Designing a minibinder against a Sediminibacterium DUF4833 protein

The target is a DUF4833 domain-containing protein from Sediminibacterium, possibly just one domain of it.

Target sequence: MPTTMDPQDTFPVPTNIKNQLFYLQRTTNTNTVIYALNINDKGVLDESNPVKVFWIRYPEGGMQKDLNFIQKAFAYGTLSKKNKDGSFTIQLVAYKKKPFTLKKSPLDNTYKLYTLINNKEAEIKRVFIKIDPGGSLFSPNIAYVEMKGKEAISSKPIMERFKP

The site combines a helical stretch (F69 to Y76), strand residues such as R26, K65 and I129, and loops around A94 and L137. The binder has 72 residues, with an N-terminal loop followed by three helices.

Starting binder: MDNFAEFLSREAAKRLIKFLKKSKGNKKLLEDAMEFLEDFYKDNIDEMTEEEIKKLNELMDKVKKLMKEYFN

Structure prediction before any mutation:
Amino acid sequence: MPTTMDPQDTFPVPTNIKNQLFYLQRTTNTNTVIYALNINDKGVLDESNPVKVFWIRYPEGGMQKDLNFIQKAFAYGTLSKKNKDGSFTIQLVAYKKKPFTLKKSPLDNTYKLYTLINNKEAEIKRVFIKIDPGGSLFSPNIAYVEMKGKEAISSKPIMERFKP
Amino acid sequence: MDNFAEFLSREAAKRLIKFLKKSKGNKKLLEDAMEFLEDFYKDNIDEMTEEEIKKLNELMDKVKKLMKEYFN
Repeated sequence: MPTTMDPQDTFPVPTNIKNQLFYLQRTTNTNTVIYALNINDKGVLDESNPVKVFWIRYPEGGMQKDLNFIQKAFAYGTLSKKNKDGSFTIQLVAYKKKPFTLKKSPLDNTYKLYTLINNKEAEIKRVFIKIDPGGSLFSPNIAYVEMKGKEAISSKPIMERFKP
Repeated sequence: MDNFAEFLSREAAKRLIKFLKKSKGNKKLLEDAMEFLEDFYKDNIDEMTEEEIKKLNELMDKVKKLMKEYFN
């Protein structure tokens, strides 16, 4: 059963995740990393750590699992910096070259995470990493990274694949 | 590591060990590193070659040696 090579359209889509910004998946398995706003019940953002990150362990019944410091620092975590205009620059520790901007949407005034997709400002919804055979788990053969989202103003679906 | 492809490469393994040595005496970081490596093994074992399993075991052994050196 070639599930490690399946198209991403067979992967589970997270539902009912509070404050979700986007999720990250890869062909090696369906374990999914959730990136979510770190806000309290009063809607106040933690400005020192505005994005929290955790697993959904779909092969293990879909349980949510915290990431430890090493997993965050070396694989799945984020770095954040508050900008002068009140937005935040967010970087994935595993791919700092593609920064994101956390800011309030002009459409509904809620925090969303933006990046360039096909050179257009877009709200990121999914990152998918396609890993081909012929590499290894320590040196994976990445065919492409896919970023899927919605254009910031029009809300039209938008998607880009690139080789990192 | 600035590249999705590199977080458990040979170079990333060296950086993890170097980080753990600089943090000597921090038991929580060593435990976190073991958990990271164990989760990686569990999640990917069905697709790992014998050589990859050997390299992962060698990395886990290096972390265990640091734990023994610092806490025994």

All structures and outcomes here reflect a model's predictions, not laboratory measurements. Each round changes the reference, the best design so far, and is compared with it. Changes always refer to binder residues.

1. What does F7P do in the N-terminal loop? Prediction: Binding is much stronger, and this design becomes the reference. F7 lay against the target's A75; proline reaches both A75 and Y76, and the binder's A5 gains a backbone hydrogen bond to target R26. Proline's rigid ring may hold the loop in a shape that suits the site.

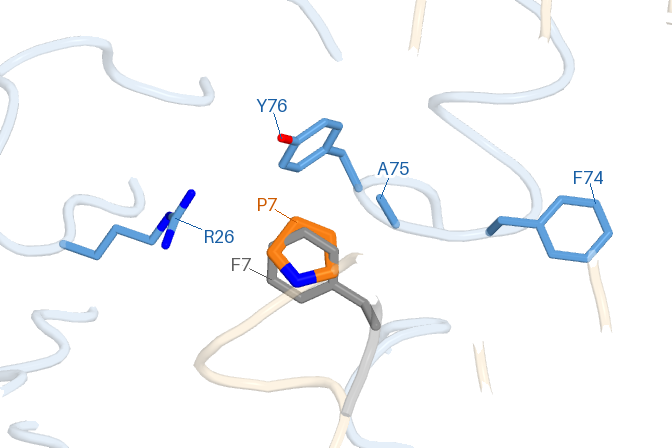
F7P beside target R26, F74, A75 and Y76, with the old side chain gray, the new one orange and target residues blue. Each close-up shows one of several predicted models, with close polar atoms joined by dashes; the text counts only contacts that most of the models share.

2. How do L29M and F40L fare together in helix 2? Prediction: The design ranks about the same, so the reference stays. Methionine covers target F69 as leucine did. L40 gives up phenylalanine's contact with target L137 and only grazes Y76, while the binder's F4 loses a backbone hydrogen bond to A94. Both positions appear to tolerate other hydrophobic residues.

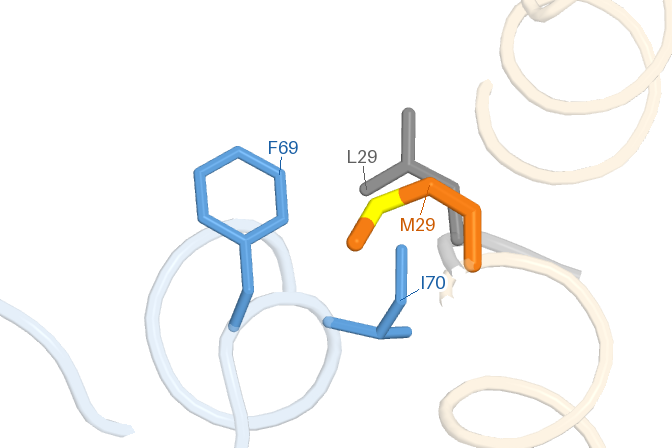
L29M with target F69 and I70.

3. What follows from R15E, a charge reversal in helix 1? Prediction: Affinity is essentially unchanged, and the change is dropped. Either side chain merely brushes target F74, so charge probably matters little here.

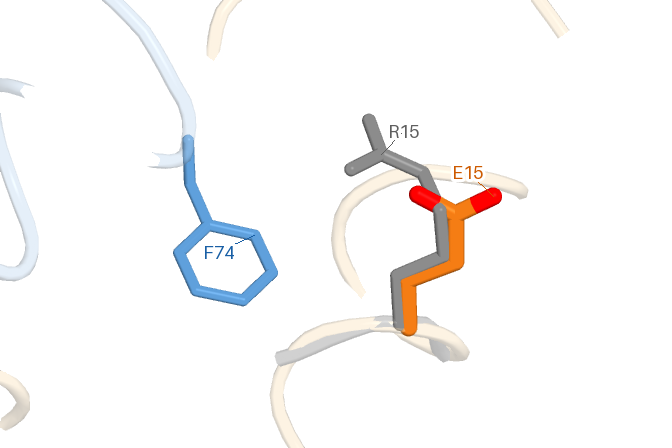
R15E with target F74.

4. What is the effect of D39N in helix 2? Prediction: Binding is much weaker, and D39 stays. Aspartate rests against target W55, forms a salt bridge with K65 and hydrogen-bonds to Q71. Asparagine, similar in size but neutral, makes only glancing contact with K65 and Q71. The negative charge likely anchors this group of interactions.

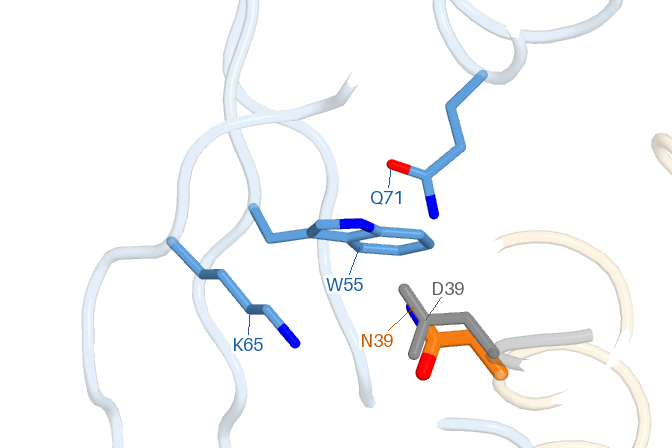
D39N with target W55, K65 and Q71.

5. What happens with F36I in helix 2 and E52K in helix 3? Prediction: The pair ranks far worse and is discarded. F36 lay across target I70, Q71 and A75, while E52 touched S136 and L137 and hydrogen-bonded to the L137 backbone. The variant cannot be placed reliably on the target. Losing the ring, reversing the charge or both could be responsible.

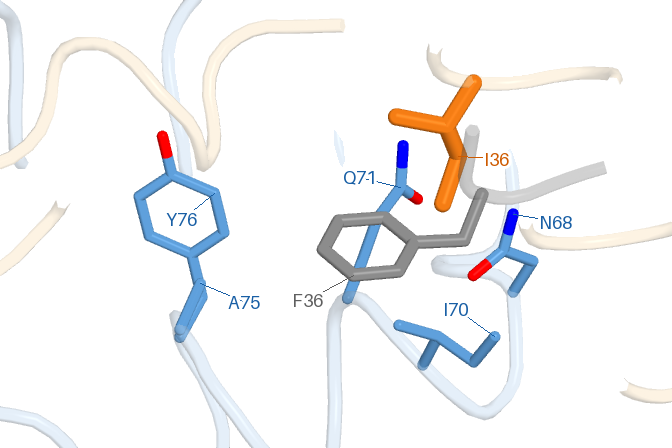
F36I with target N68, I70, Q71, A75 and Y76.

6. How does R10K in helix 1 compare? Prediction: Binding is about as strong, and the reference stands. Lysine keeps the positive charge and, like arginine, only skims target F138. The binder's P7 gains contact with R26, while F4 loses its hydrogen bond to A94 and A5 its contact with I131.

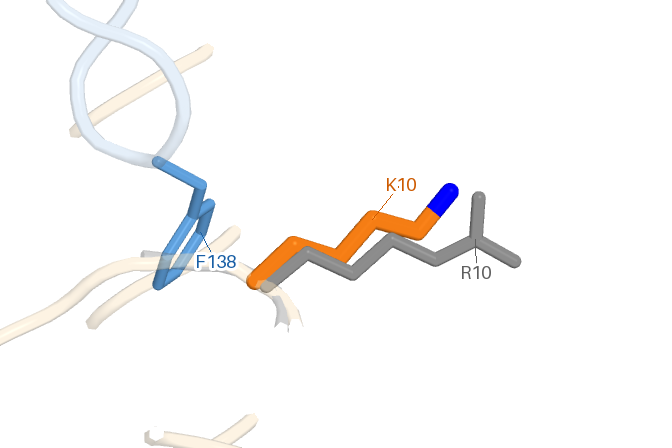
R10K with target F138.

7. What do M1F and E6Q do in the N-terminal loop? Prediction: They leave affinity about level and are not kept. Position 1 trades a faint contact with target P164 for one with V93. Q6 retains glutamate's contact with P140 and adds a hydrogen bond to the L137 backbone, and the binder's F4 backbone bonds to R26. The added bonds bring no evident net benefit.

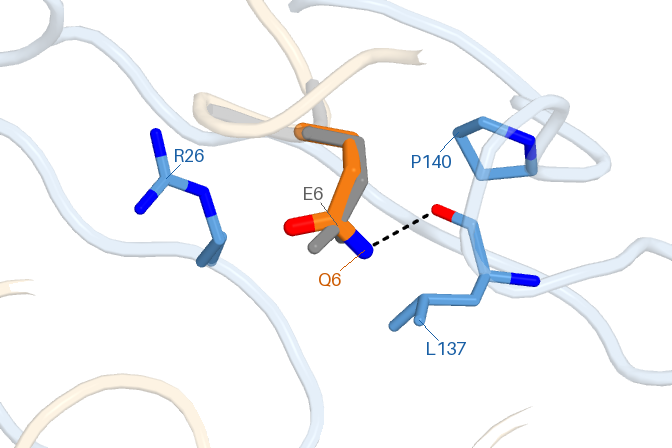
E6Q with target R26, L137 and P140.

8. What comes of D32S in helix 2? Prediction: It is expected to reduce affinity sharply, so D32 remains. Aspartate sits against target N68 and I70, with a backbone hydrogen bond involving N68 and another bond to the F69 backbone. With serine, no dependable binding arrangement emerges. The carboxylate probably caps the start of the target's helix, a job the shorter, neutral serine may do poorly.

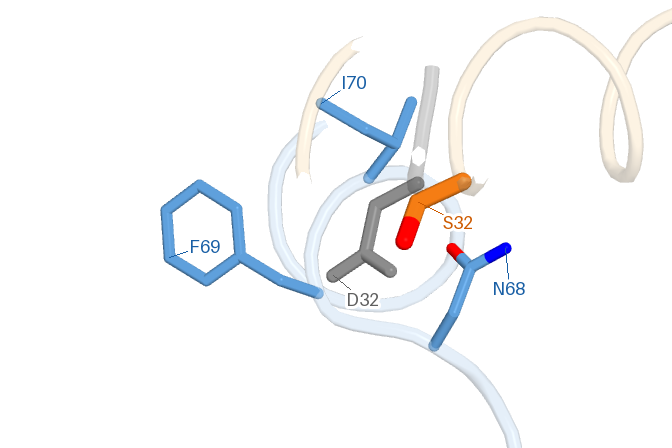
D32S with target N68, F69 and I70.

9. What about R10Q, which removes a charge from helix 1? Prediction: It ranks level with the reference and is set aside. Glutamine fits against target F138 more closely than arginine does, without apparent gain. Position 10 seems to accept long polar side chains, charged or not.

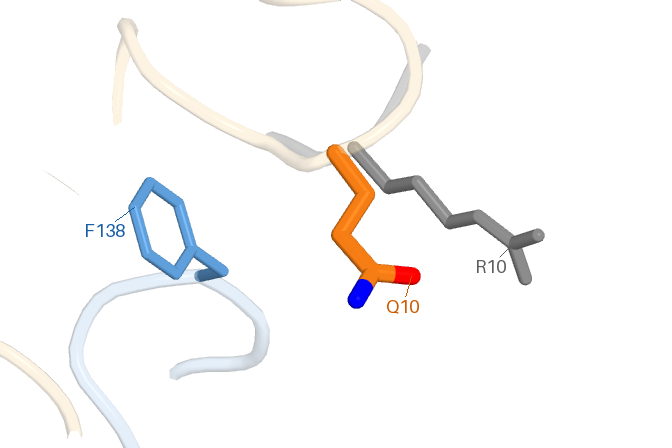
R10Q with target F138.

10. How does F19Y in helix 1 combine with F36I? Prediction: Binding is far weaker, and neither change is retained. F19 covered target F69, I70 and F74, and F36 covered I70, Q71 and A75; the variant's placement is uncertain. F36I, shared with round 5, is the natural suspect, but it is never tested alone, and tyrosine's hydroxyl could also disturb this hydrophobic patch.

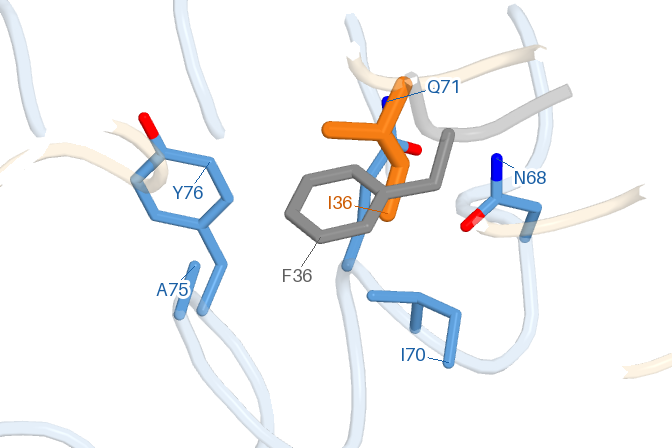
F36I with target N68, I70, Q71, A75 and Y76.

11. What does E6S do in the N-terminal loop? Prediction: It is expected to enhance affinity, and the design becomes the reference. Serine keeps the contact with target P140 and adds a hydrogen bond to the L137 backbone. The binder's N3 now bonds to the F74 backbone, while F4 bonds to R26 and rests against A94. The L137 and R26 bonds also appeared in round 7 without benefit, so serine's small size may be what lets the loop settle better.

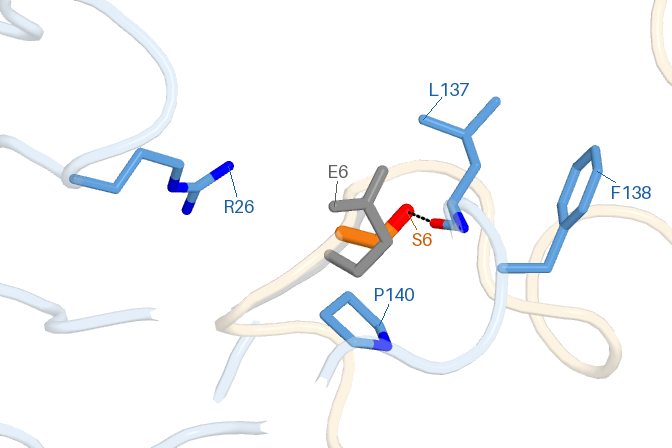
E6S with target R26, L137, F138 and P140.

12. How does F4L fare in the same loop? Prediction: Binding is comparable, and F4 stays for now. Leucine loses the ring's packing against target L24, L92 and A94 but keeps Y95, I129, V145 and the backbone hydrogen bonds to R26 and A94. The binder's E47 also gains a bond to T28. This pocket apparently does not require an aromatic ring.

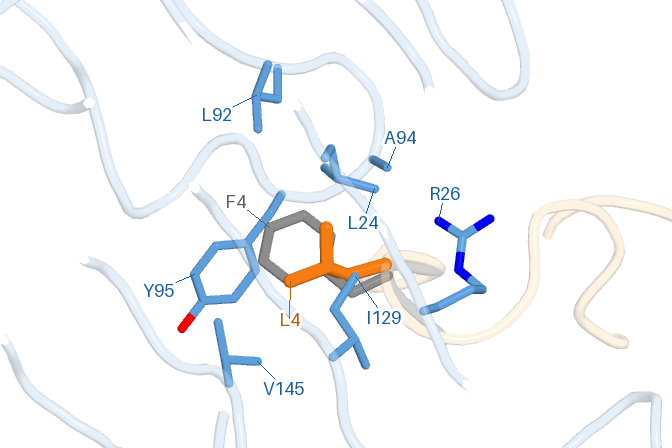
F4L with target L24, R26, L92, A94, Y95, I129 and V145.

13. What results from L29F and F40V in helix 2? Prediction: The ranking hardly moves, and the reference holds. Position 29 still meets target F69, and position 40 still meets L137. As in round 2, these hydrophobic contacts seem forgiving of size.

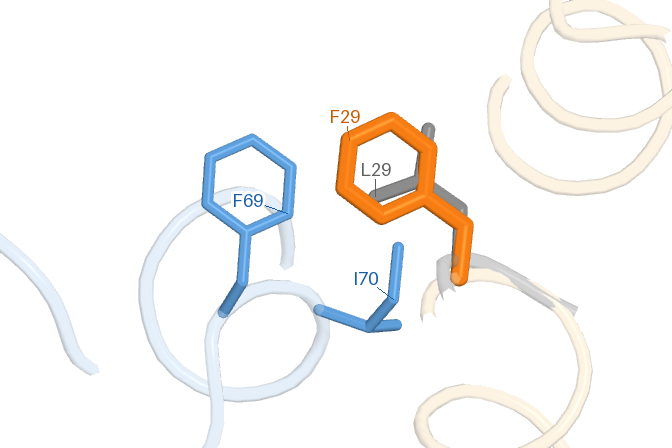
L29F with target F69 and I70.

14. What do M1E at the N-terminus and R10K in helix 1 do together? Prediction: Affinity is similar, and neither is carried forward. M1 lightly touched target V93 to K96, whereas glutamate finds no lasting partner. K10 goes beyond arginine's faint contact to form a backbone-to-backbone hydrogen bond with F138, an interaction that does not directly use its side chain.

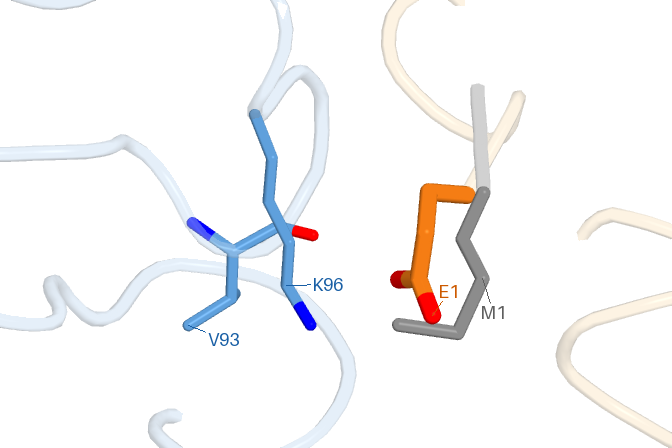
M1E with target V93 and K96.

15. What is the effect of F4I and A5G in the N-terminal loop? Prediction: Binding is stronger, making this the new reference. Isoleucine keeps the same contacts that leucine did in round 12. Alanine lay against target P140 and I142; glycine only brushes these, along with R26, I129 and I131. The binder's F40 gains contact with F138. Smaller residues may help the loop seat itself, but the contacts do not clearly explain the gain, and neither change is tested alone.

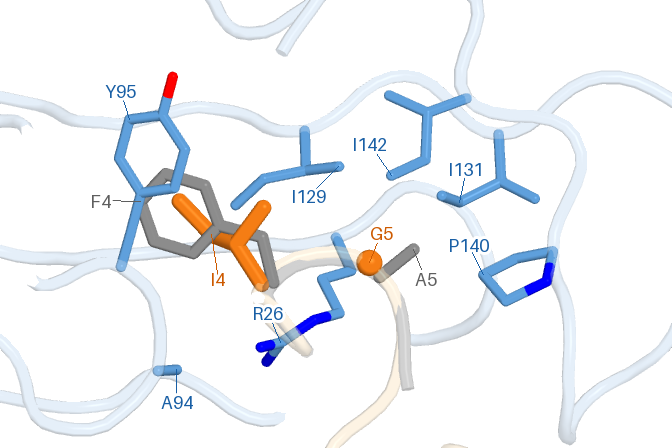
F4I and A5G with target R26, A94, Y95, I129, I131, P140 and I142.

16. How do D32F and D39H fare in helix 2? Prediction: They are expected to reduce affinity greatly, and both aspartates stay. D32 bonded to target N68 and F69, and D39 to K65 and Q71. With rings replacing both carboxylates, the model finds no convincing complex. This agrees with rounds 4 and 8, though the two effects cannot be separated here.

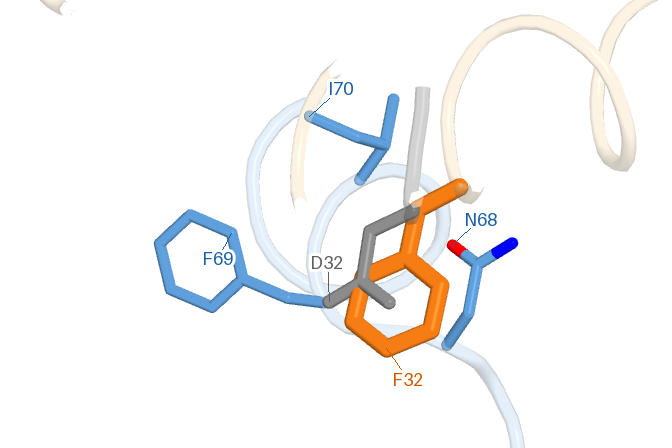
D32F with target N68, F69 and I70.

17. What follows from D2S in the N-terminal loop and E52D in helix 3? Prediction: The design ranks about the same, leaving the reference in place. Serine loosens position 2's contact with target Y95. D52 no longer reaches F138 but keeps S136, L137 and the hydrogen bond to the L137 backbone, so a shorter acid seems sufficient.

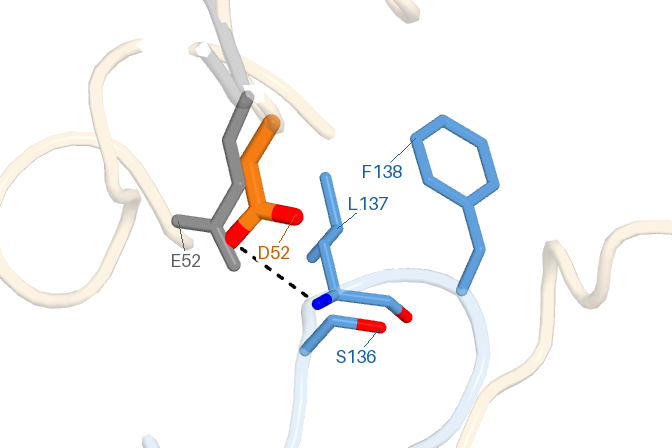
E52D with target S136, L137 and F138.

The best design, from round 15, carries F4I, A5G, E6S and F7P. It ranks far better than the start, and its interface is predicted with confidence.

Final binder: MDNIGSPLSREAAKRLIKFLKKSKGNKKLLEDAMEFLEDFYKDNIDEMTEEEIKKLNELMDKVKKLMKEYFN

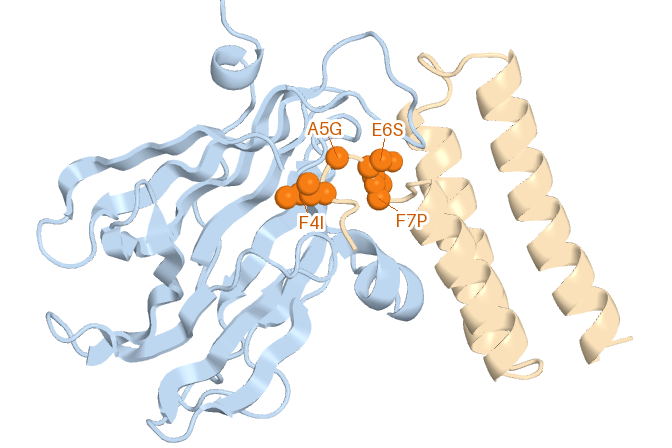
The final complex, with the target pale blue, the binder pale orange and side chains that differ from the start as orange spheres.

The predictions favor a compact N-terminal loop on the binder: a hydrophobic residue at 4 against target Y95, I129 and V145, with backbone bonds to R26 and A94, then serine at 6 and proline at 7. Glycine at 5 is favored in combination with I4. In helix 2, they favor aspartate at 32 for the target's N68 and F69, and at 39 for K65 and Q71.

They also support keeping F19 and F36 around target I70 and an acid at 52 beside L137, though that evidence comes from paired changes. Positions 29 and 40 accept varied hydrophobic residues, and 1, 2, 10 and 15 appear tolerant. The changes to avoid are replacing D32 or D39 and, less certainly, F36I, F19Y and E52K.